Interviewer: The target is a globin domain-containing protein from Caenorhabditis.

Target sequence: MGIILAYFRRPKLDVERIRGVWMDHINGNDEYFQEVIRRICKRNEGIRTAMLAQNAQHAESEAEEDFVLSNIADRVSAFFHQLVEDDVLRDTMALKRHCYDLGRQHAAYSKKQLKISYWEEFTLTMMDVLEQSYPETSKEEQKAWLHFQRFVNENMLDGYLDALSYNSKHA

Starting binder sequence: SLVAKASSLAQAFADVDDDDDEDARFLSLLSIFYSTFGDDDVDVDVDDALKFSRLVVDGSDNALDYLFSLAKKYDREREQ

Structure prediction before any mutation:
């Protein structure tokens, strides 16, 4: 599979609306990412298995697994918190670098554990929670949040594919 | 037109049809969508974009047909 050219996916980021979604709905509500992780793990057993395999070698009960998944949600929240800071979100190169580096880190996972479609399922779930649990969110805000998630995924994918290509040639 | 652009892109990606590679199919469909509609002048409704993504993630045989229906929709709106 060839590398996807990022230049075909240049949505303008609506910084003010992205920060609005964060500040008005998400940043004061720890439950957004908790609910996202809960829903995606219920919907897709492969994603749940991948998350638990990377983080819980000896979880023996549903409560222990829930604790691990809650910690993953906190790490996801911290990643997005870093990205939505005003000085980072307005600095396209810094934003791309953060996403690219995270994508490279994902190349350490077995291809059987990680499918690229999982990232789109994550985006879909993030949009579902926003629409369903935060009904005051406007369509313009939903669009801005979706474009932001697409930007994140595209740049993570670039890093992921670069790391896979490098490993294949230098293994 | 968007329909012509989508058709050209779908033909170009036909060379990557590895039925056993879910990631390749997924990437091809998303690439066709974003290359077709990613122009700053095309304002795709969020609901339309999300529906396409759900069809792709679900592995629906109708994802490309839906993409073409969107291309027709937005072509008509641009020509009003």
């Amino acid at each position: 599979m060839g590398i996807i050219l990022a230049y075909f996916r240049r949505p303008k980021l609506d910084v003010e609306r992205i920060r609005g979604v964060w500040m008005d709905h998400i940043n004061g509500n720890d439950e957004y990412f908790q609910e996202v992780i809960r829903r995606i793990c219920k919907r897709n057993e492969g994603i749940r298995t991948a998350m638990l395999a990377q983080n819980a070698q000896h979880a023996e009960s549903e409560a222990e697994e829930d604790f691990v998944l809650s910690n993953i949600a906190d790490r996801v929240s911290a990643f997005f918190h870093q990205l939505v800071e005003d000085d980072v979100l307005r600095d396209t190169m810094a934003l791309k670098r953060h996403c690219y580096d995270l994508g490279r880190q994902h190349a350490a996972y077995s291809k059987k554990q990680l499918k690229i479609s999982y990232w789109e399922e994550f985006t879909l779930t993030m949009m579902d929670v926003l629409e369903q649990s935060y009904p005051e969110t406007s369509k313009e805000e939903q669009k801005a949040w979706l474009h932001f998630q697409r930007f994140v995924n595209e740049n993570m994918l670039d890093g992921y594919l670069d790391a896979l290509s490098y490993n294949s040639k230098h293994a | 037109s968007l329909v012509a652009k989508a058709s050209s892109l779908a033909q170009a990606f036909a060379d990557v049809d590895d039925d056993d590679d879910e990631d390749a199919r997924f990437l091809s469909l998303l690439s066709i969508f974003y290359s077709t509609f990613g122009d700053d002048d095309v304002d795709v409704d969020v609901d339309d974009a999300l529906k396409f993504s759900r069809l792709v993630v679900d592995g629906s045989d109708n994802a490309l047909d839906y993409l073409f229906s969107l291309a027709k929709k937005y072509d008509r709106e641009r020509e009003q």

All structures and binding effects here are computed, not measured.

The first round puts glutamine in place of the binder's Asp43, a loop residue salt-bridged to the target's Lys143. What is the expected affinity change?

Designer: A large decrease, with no reliable pose predicted. The lost charge may matter, but without a pose the cause is uncertain.

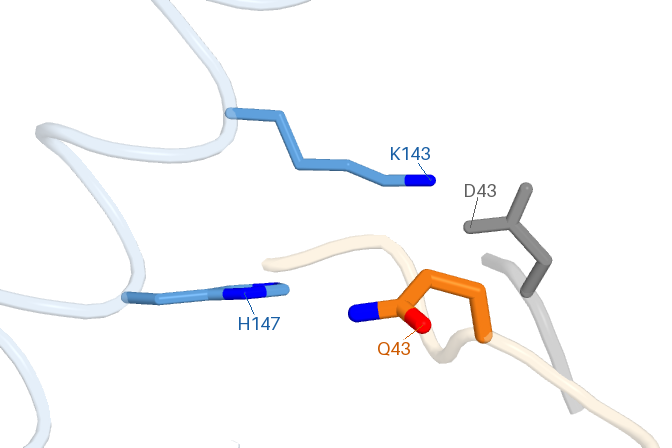
Glutamine in place of Asp43, overlaid on the earlier pose near Lys143 and His147, with the old side chain gray, the new orange and target residues blue. Each close-up shows one of several predicted models, with close polar atoms joined by dashes; the discussion ignores those that don't recur across predictions.

Interviewer: In the binder's second helix, Asp23 rests against the target's Ile116 and hydrogen-bonds to its backbone. Is asparagine in its place likely to strengthen binding?

Designer: No, it probably weakens it. The placement becomes uncertain; perhaps a neutral amide accepts that hydrogen bond less well than a carboxylate.

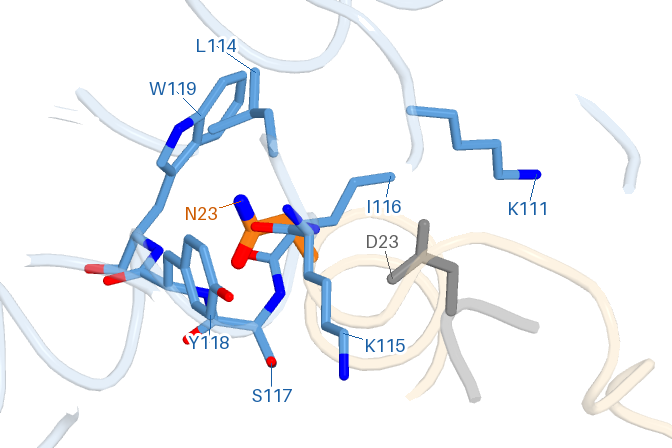
Asparagine in place of Asp23, overlaid on the earlier pose near the target's Lys111, Lys115 and Ile116.

Interviewer: Ser31, in the same helix, grazes the target's Ile4. Does aspartate in its place reduce binding?

Designer: Yes, sharply, in the prediction. No convincing pose emerges, and a charge beside a hydrophobic residue may be costly.

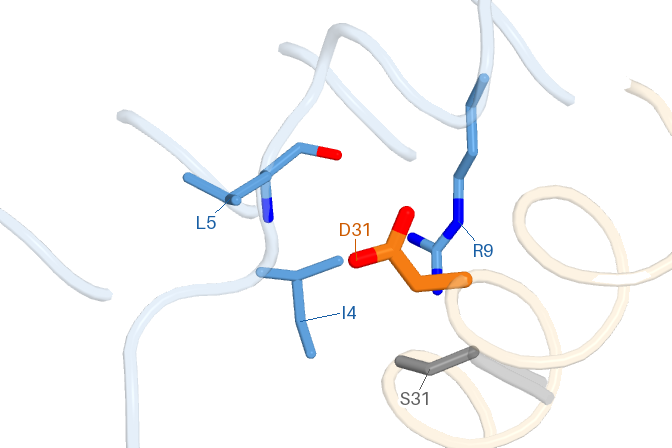
Aspartate in place of Ser31, overlaid on the earlier pose near the target's Ile4, Leu5 and Arg9.

Interviewer: In the binder's third helix, Arg54 lies against the target's Leu124 and pairs with Asp128. Is lysine in its place better, worse or the same?

Designer: Worse, by prediction, with no dependable pose. Lysine keeps the charge, so arginine's reach and broad tip may be what count.

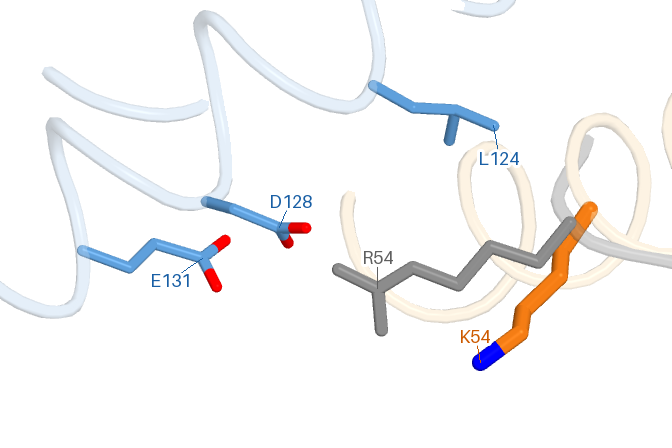
Lysine in place of Arg54, with the target's Leu124, Asp128 and Glu131.

Interviewer: Ala24, in the second helix, brushes the target's Met1. How should leucine in its place rank against the best design so far?

Designer: Far below it in predicted binding. The complex is no longer modelled reliably, possibly because leucine lacks room.

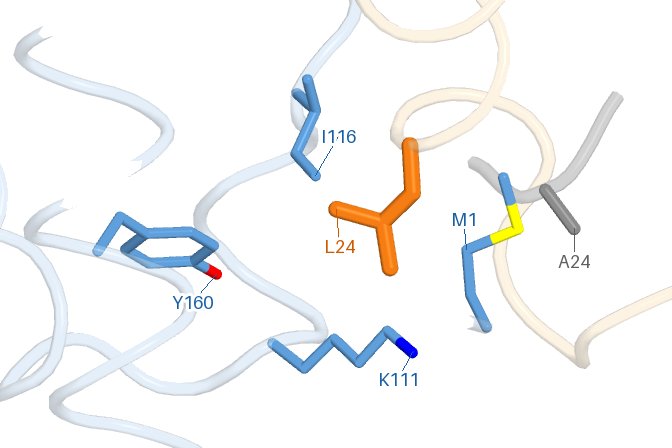
Leucine in place of Ala24, overlaid on the earlier pose near the target's Met1, Lys111 and Ile116.

Interviewer: Ala49, in the third helix, only just reaches the target's Leu146 and Arg150. What affinity change is expected with glutamate in its place?

Designer: A large increase, making this the best design so far. Glu49 packs against Leu146, hydrogen-bonds to the target's His147 and forms a salt bridge with Arg150, while the binder's Val46 trades Leu146 for the target's Lys139. The longer, acidic side chain apparently spans a gap to a basic patch.

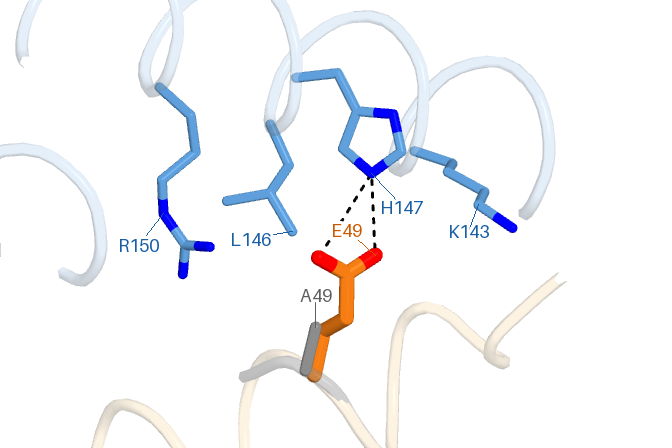
Glutamate in place of Ala49, with the target's Leu146, His147 and Arg150.

Interviewer: With Glu49 carried forward, is isoleucine in place of Leu30, a second-helix residue skimming the target's Glu120, likely to strengthen binding?

Designer: No, it is probably neutral, and Leu30 stays. Isoleucine skims the target's Phe8 instead, so neither seems to contribute much.

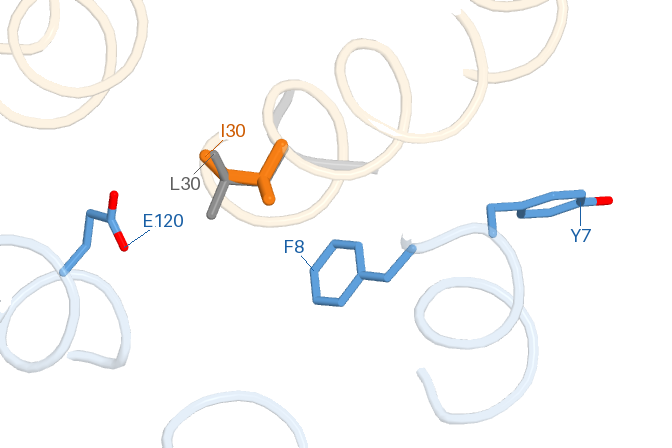
Isoleucine in place of Leu30, with the target's Tyr7, Phe8 and Glu120.

Interviewer: Leu50, in the third helix, nestles against the target's Met127 and Leu146. Does phenylalanine in its place reduce binding?

Designer: Yes, predicted binding drops steeply. The ring keeps Met127 but exchanges Leu146 for the target's Leu124, and the binder's Val46 loses the target's Gln142. This hydrophobic spot seems to fit leucine's size and shape.

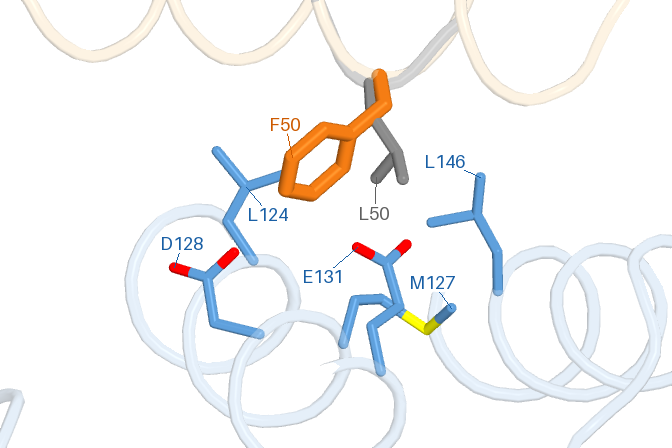
Phenylalanine in place of Leu50, with the target's Leu124, Met127 and Leu146.

Interviewer: Phe26, in the second helix, covers the target's Ile116, Ser117 and Glu120. Is tryptophan in its place better, worse or the same?

Designer: It is predicted to be worse. It touches the same residues, and the binder's Asp23 gains a hydrogen bond to Ser117's backbone, but the binder's Ser53 stops packing against Glu120. The bigger ring may disturb the surrounding fit.

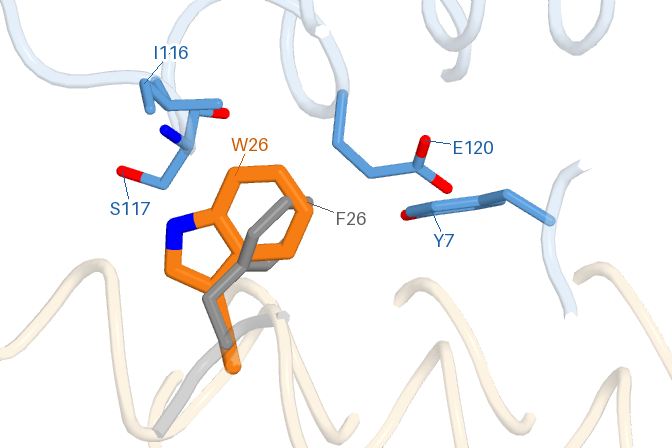
Tryptophan in place of Phe26, with the target's Ile116, Ser117 and Glu120.

Interviewer: Gly38, late in the second helix, has a glancing contact with the target's Arg9. Where should alanine in its place rank?

Designer: Level with the best design so far in predicted binding, so glycine stays. The methyl group meets Arg9, apparently too small an addition to matter.

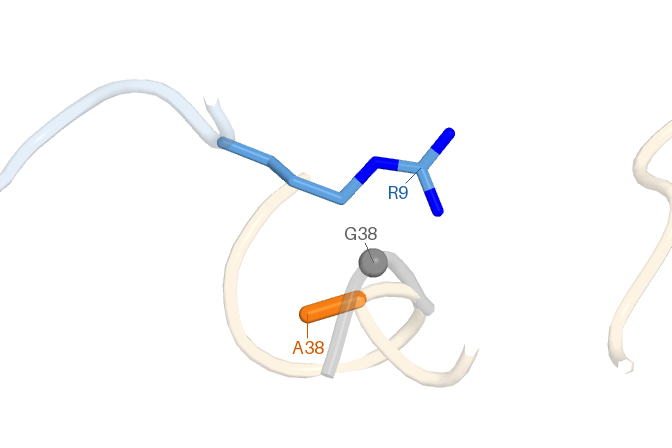
Alanine in place of Gly38, with the target's Arg9.

Interviewer: What affinity change is expected from serine in place of Phe26, the ring over the target's Ile116, Ser117 and Glu120?

Designer: A decrease. Serine makes no lasting contact, though the binder's Leu30 now leans on Glu120. With both larger and smaller residues faring worse, phenylalanine looks well sized.

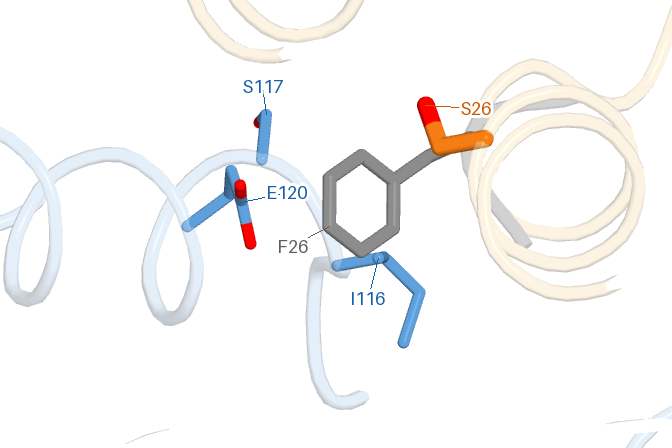
Serine in place of Phe26, with the target's Ile116, Ser117 and Glu120.

Interviewer: Ser53, in the third helix, hydrogen-bonds to the target's Glu120 and Arg150 and touches Leu124. Is lysine in its place likely to strengthen binding?

Designer: Yes, likely, and Lys53 joins Glu49 in the best design so far. It lies along Glu120 and Leu124 and forms a salt bridge with Glu120. That pairing seems to outweigh losses at Arg150: the serine's hydrogen bond, another from the binder's Tyr34, and Glu49's salt bridge.

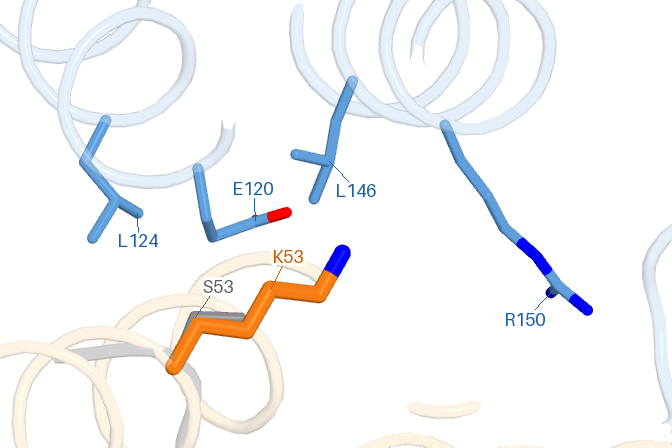
Lysine in place of Ser53, with the target's Glu120, Leu124 and Arg150.

Interviewer: Val16, in the binder's first helix, grazes the target's Met1. Does alanine in its place reduce binding?

Designer: No, predicted binding holds, and valine stays. Alanine has no steady contact. The binder's Leu27 picks up Met1, and its Leu30 and Tyr34 reach the target's Phe8, without evident benefit.

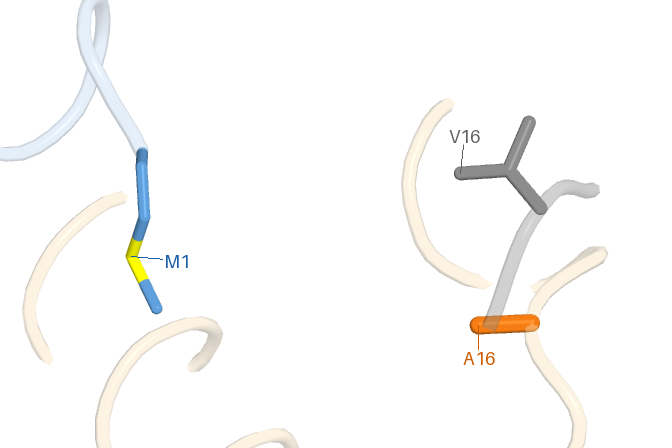
Alanine in place of Val16, with the target's Met1.

Interviewer: Is tyrosine in place of Asp43, the loop residue paired with the target's Lys143, better, worse or the same?

Designer: About the same in the prediction, so aspartate stays. Tyrosine packs against Lys143, perhaps making up for the salt bridge. The charge is evidently dispensable here, though glutamine fared badly in the starting design.

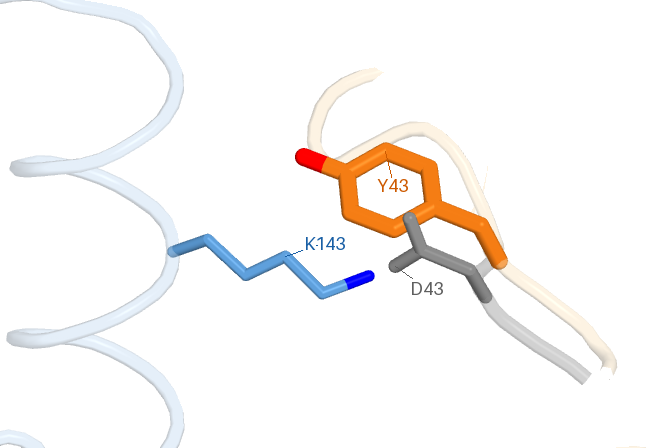
Tyrosine in place of Asp43, with the target's Lys143.

Interviewer: Tyr34, in the second helix, now rests on the target's Ala6 and Arg150. How should phenylalanine in its place rank?

Designer: Below the best design so far, as modelled. The ring keeps Arg150 and swaps Ala6 for the target's Phe8. Among other shifts, the binder's Glu49 regains its salt bridge, while its Leu27 and Val46 lose the target's Leu157 and Lys139, respectively. These mixed changes don't clearly explain the drop.

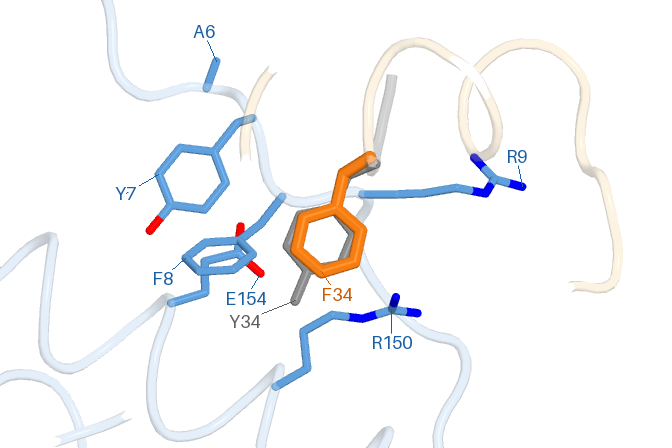
Phenylalanine in place of Tyr34, with the target's Ala6, Phe8 and Arg150.

Interviewer: What affinity change is expected with isoleucine in place of Val16, at the fringe of the target's Met1?

Designer: None to speak of, so valine remains. Like alanine, isoleucine finds no stable contact, suggesting this position is peripheral.

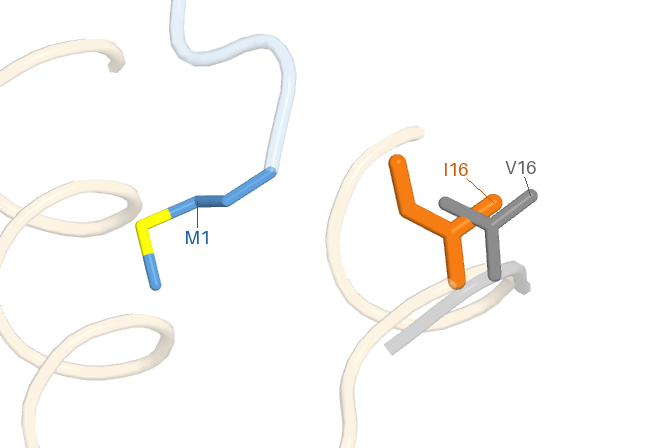
Isoleucine in place of Val16, with the target's Met1.

Interviewer: Leu27, in the second helix, sits against the target's Ile116 and Leu157. Is serine in its place likely to strengthen binding?

Designer: No, it probably weakens it. Serine merely brushes the target's Ile4. The binder's Ser31 and Tyr34 reach the target's Phe8, and its Asp41 pairs with the target's Arg9, but these seem not to replace the hydrophobic packing.

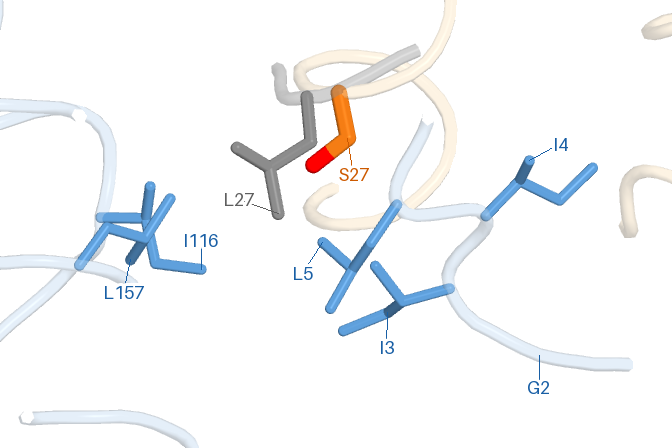
Serine in place of Leu27, with the target's Ile4, Ile116 and Leu157.

Interviewer: Which design is best overall?

Designer: The one with glutamate in place of Ala49 and lysine in place of Ser53. It has a confidently modelled interface and is predicted to bind far better than the start.

Final sequence: SLVAKASSLAQAFADVDDDDDEDARFLSLLSIFYSTFGDDDVDVDVDDELKFKRLVVDGSDNALDYLFSLAKKYDREREQ

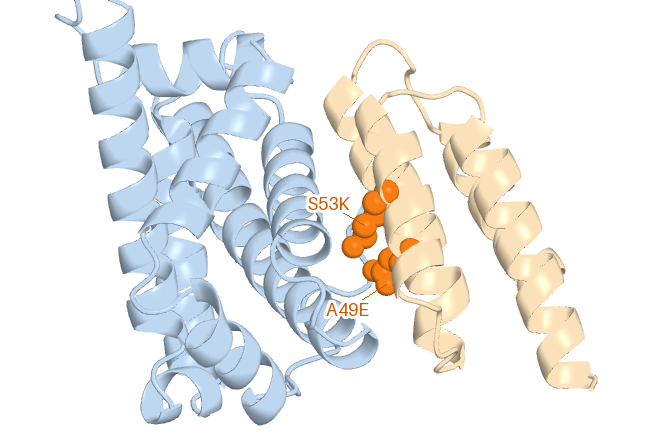
The final complex, with the target pale blue, the binder pale orange, and the binder's Glu49 and Lys53 as orange spheres.

Interviewer: What does this target want from a binder?

Designer: The predictions favor two helices with closely fitted hydrophobic residues. The binder's Phe26 and Leu27 cover the target's Ile116, Leu50 meets Met127 and Leu146, and Tyr34 rests on Arg150.

Around these, they favor Asp23 at the backbone of the target's Ile116, Lys53 opposite Glu120, and Arg54 opposite Asp128. Glutamate suits binder position 49, although in the final model it keeps only its packing against the target's Leu146. Position 43 accepts aspartate or tyrosine, and positions 16, 30 and 38 tolerate the modest changes tried.

They disfavor larger rings at binder positions 26 and 50, serine at 26 or 27, leucine at 24, aspartate at 31 and glutamine at 43. Even conservative swaps at Asp23, Tyr34 and Arg54 are predicted to weaken binding.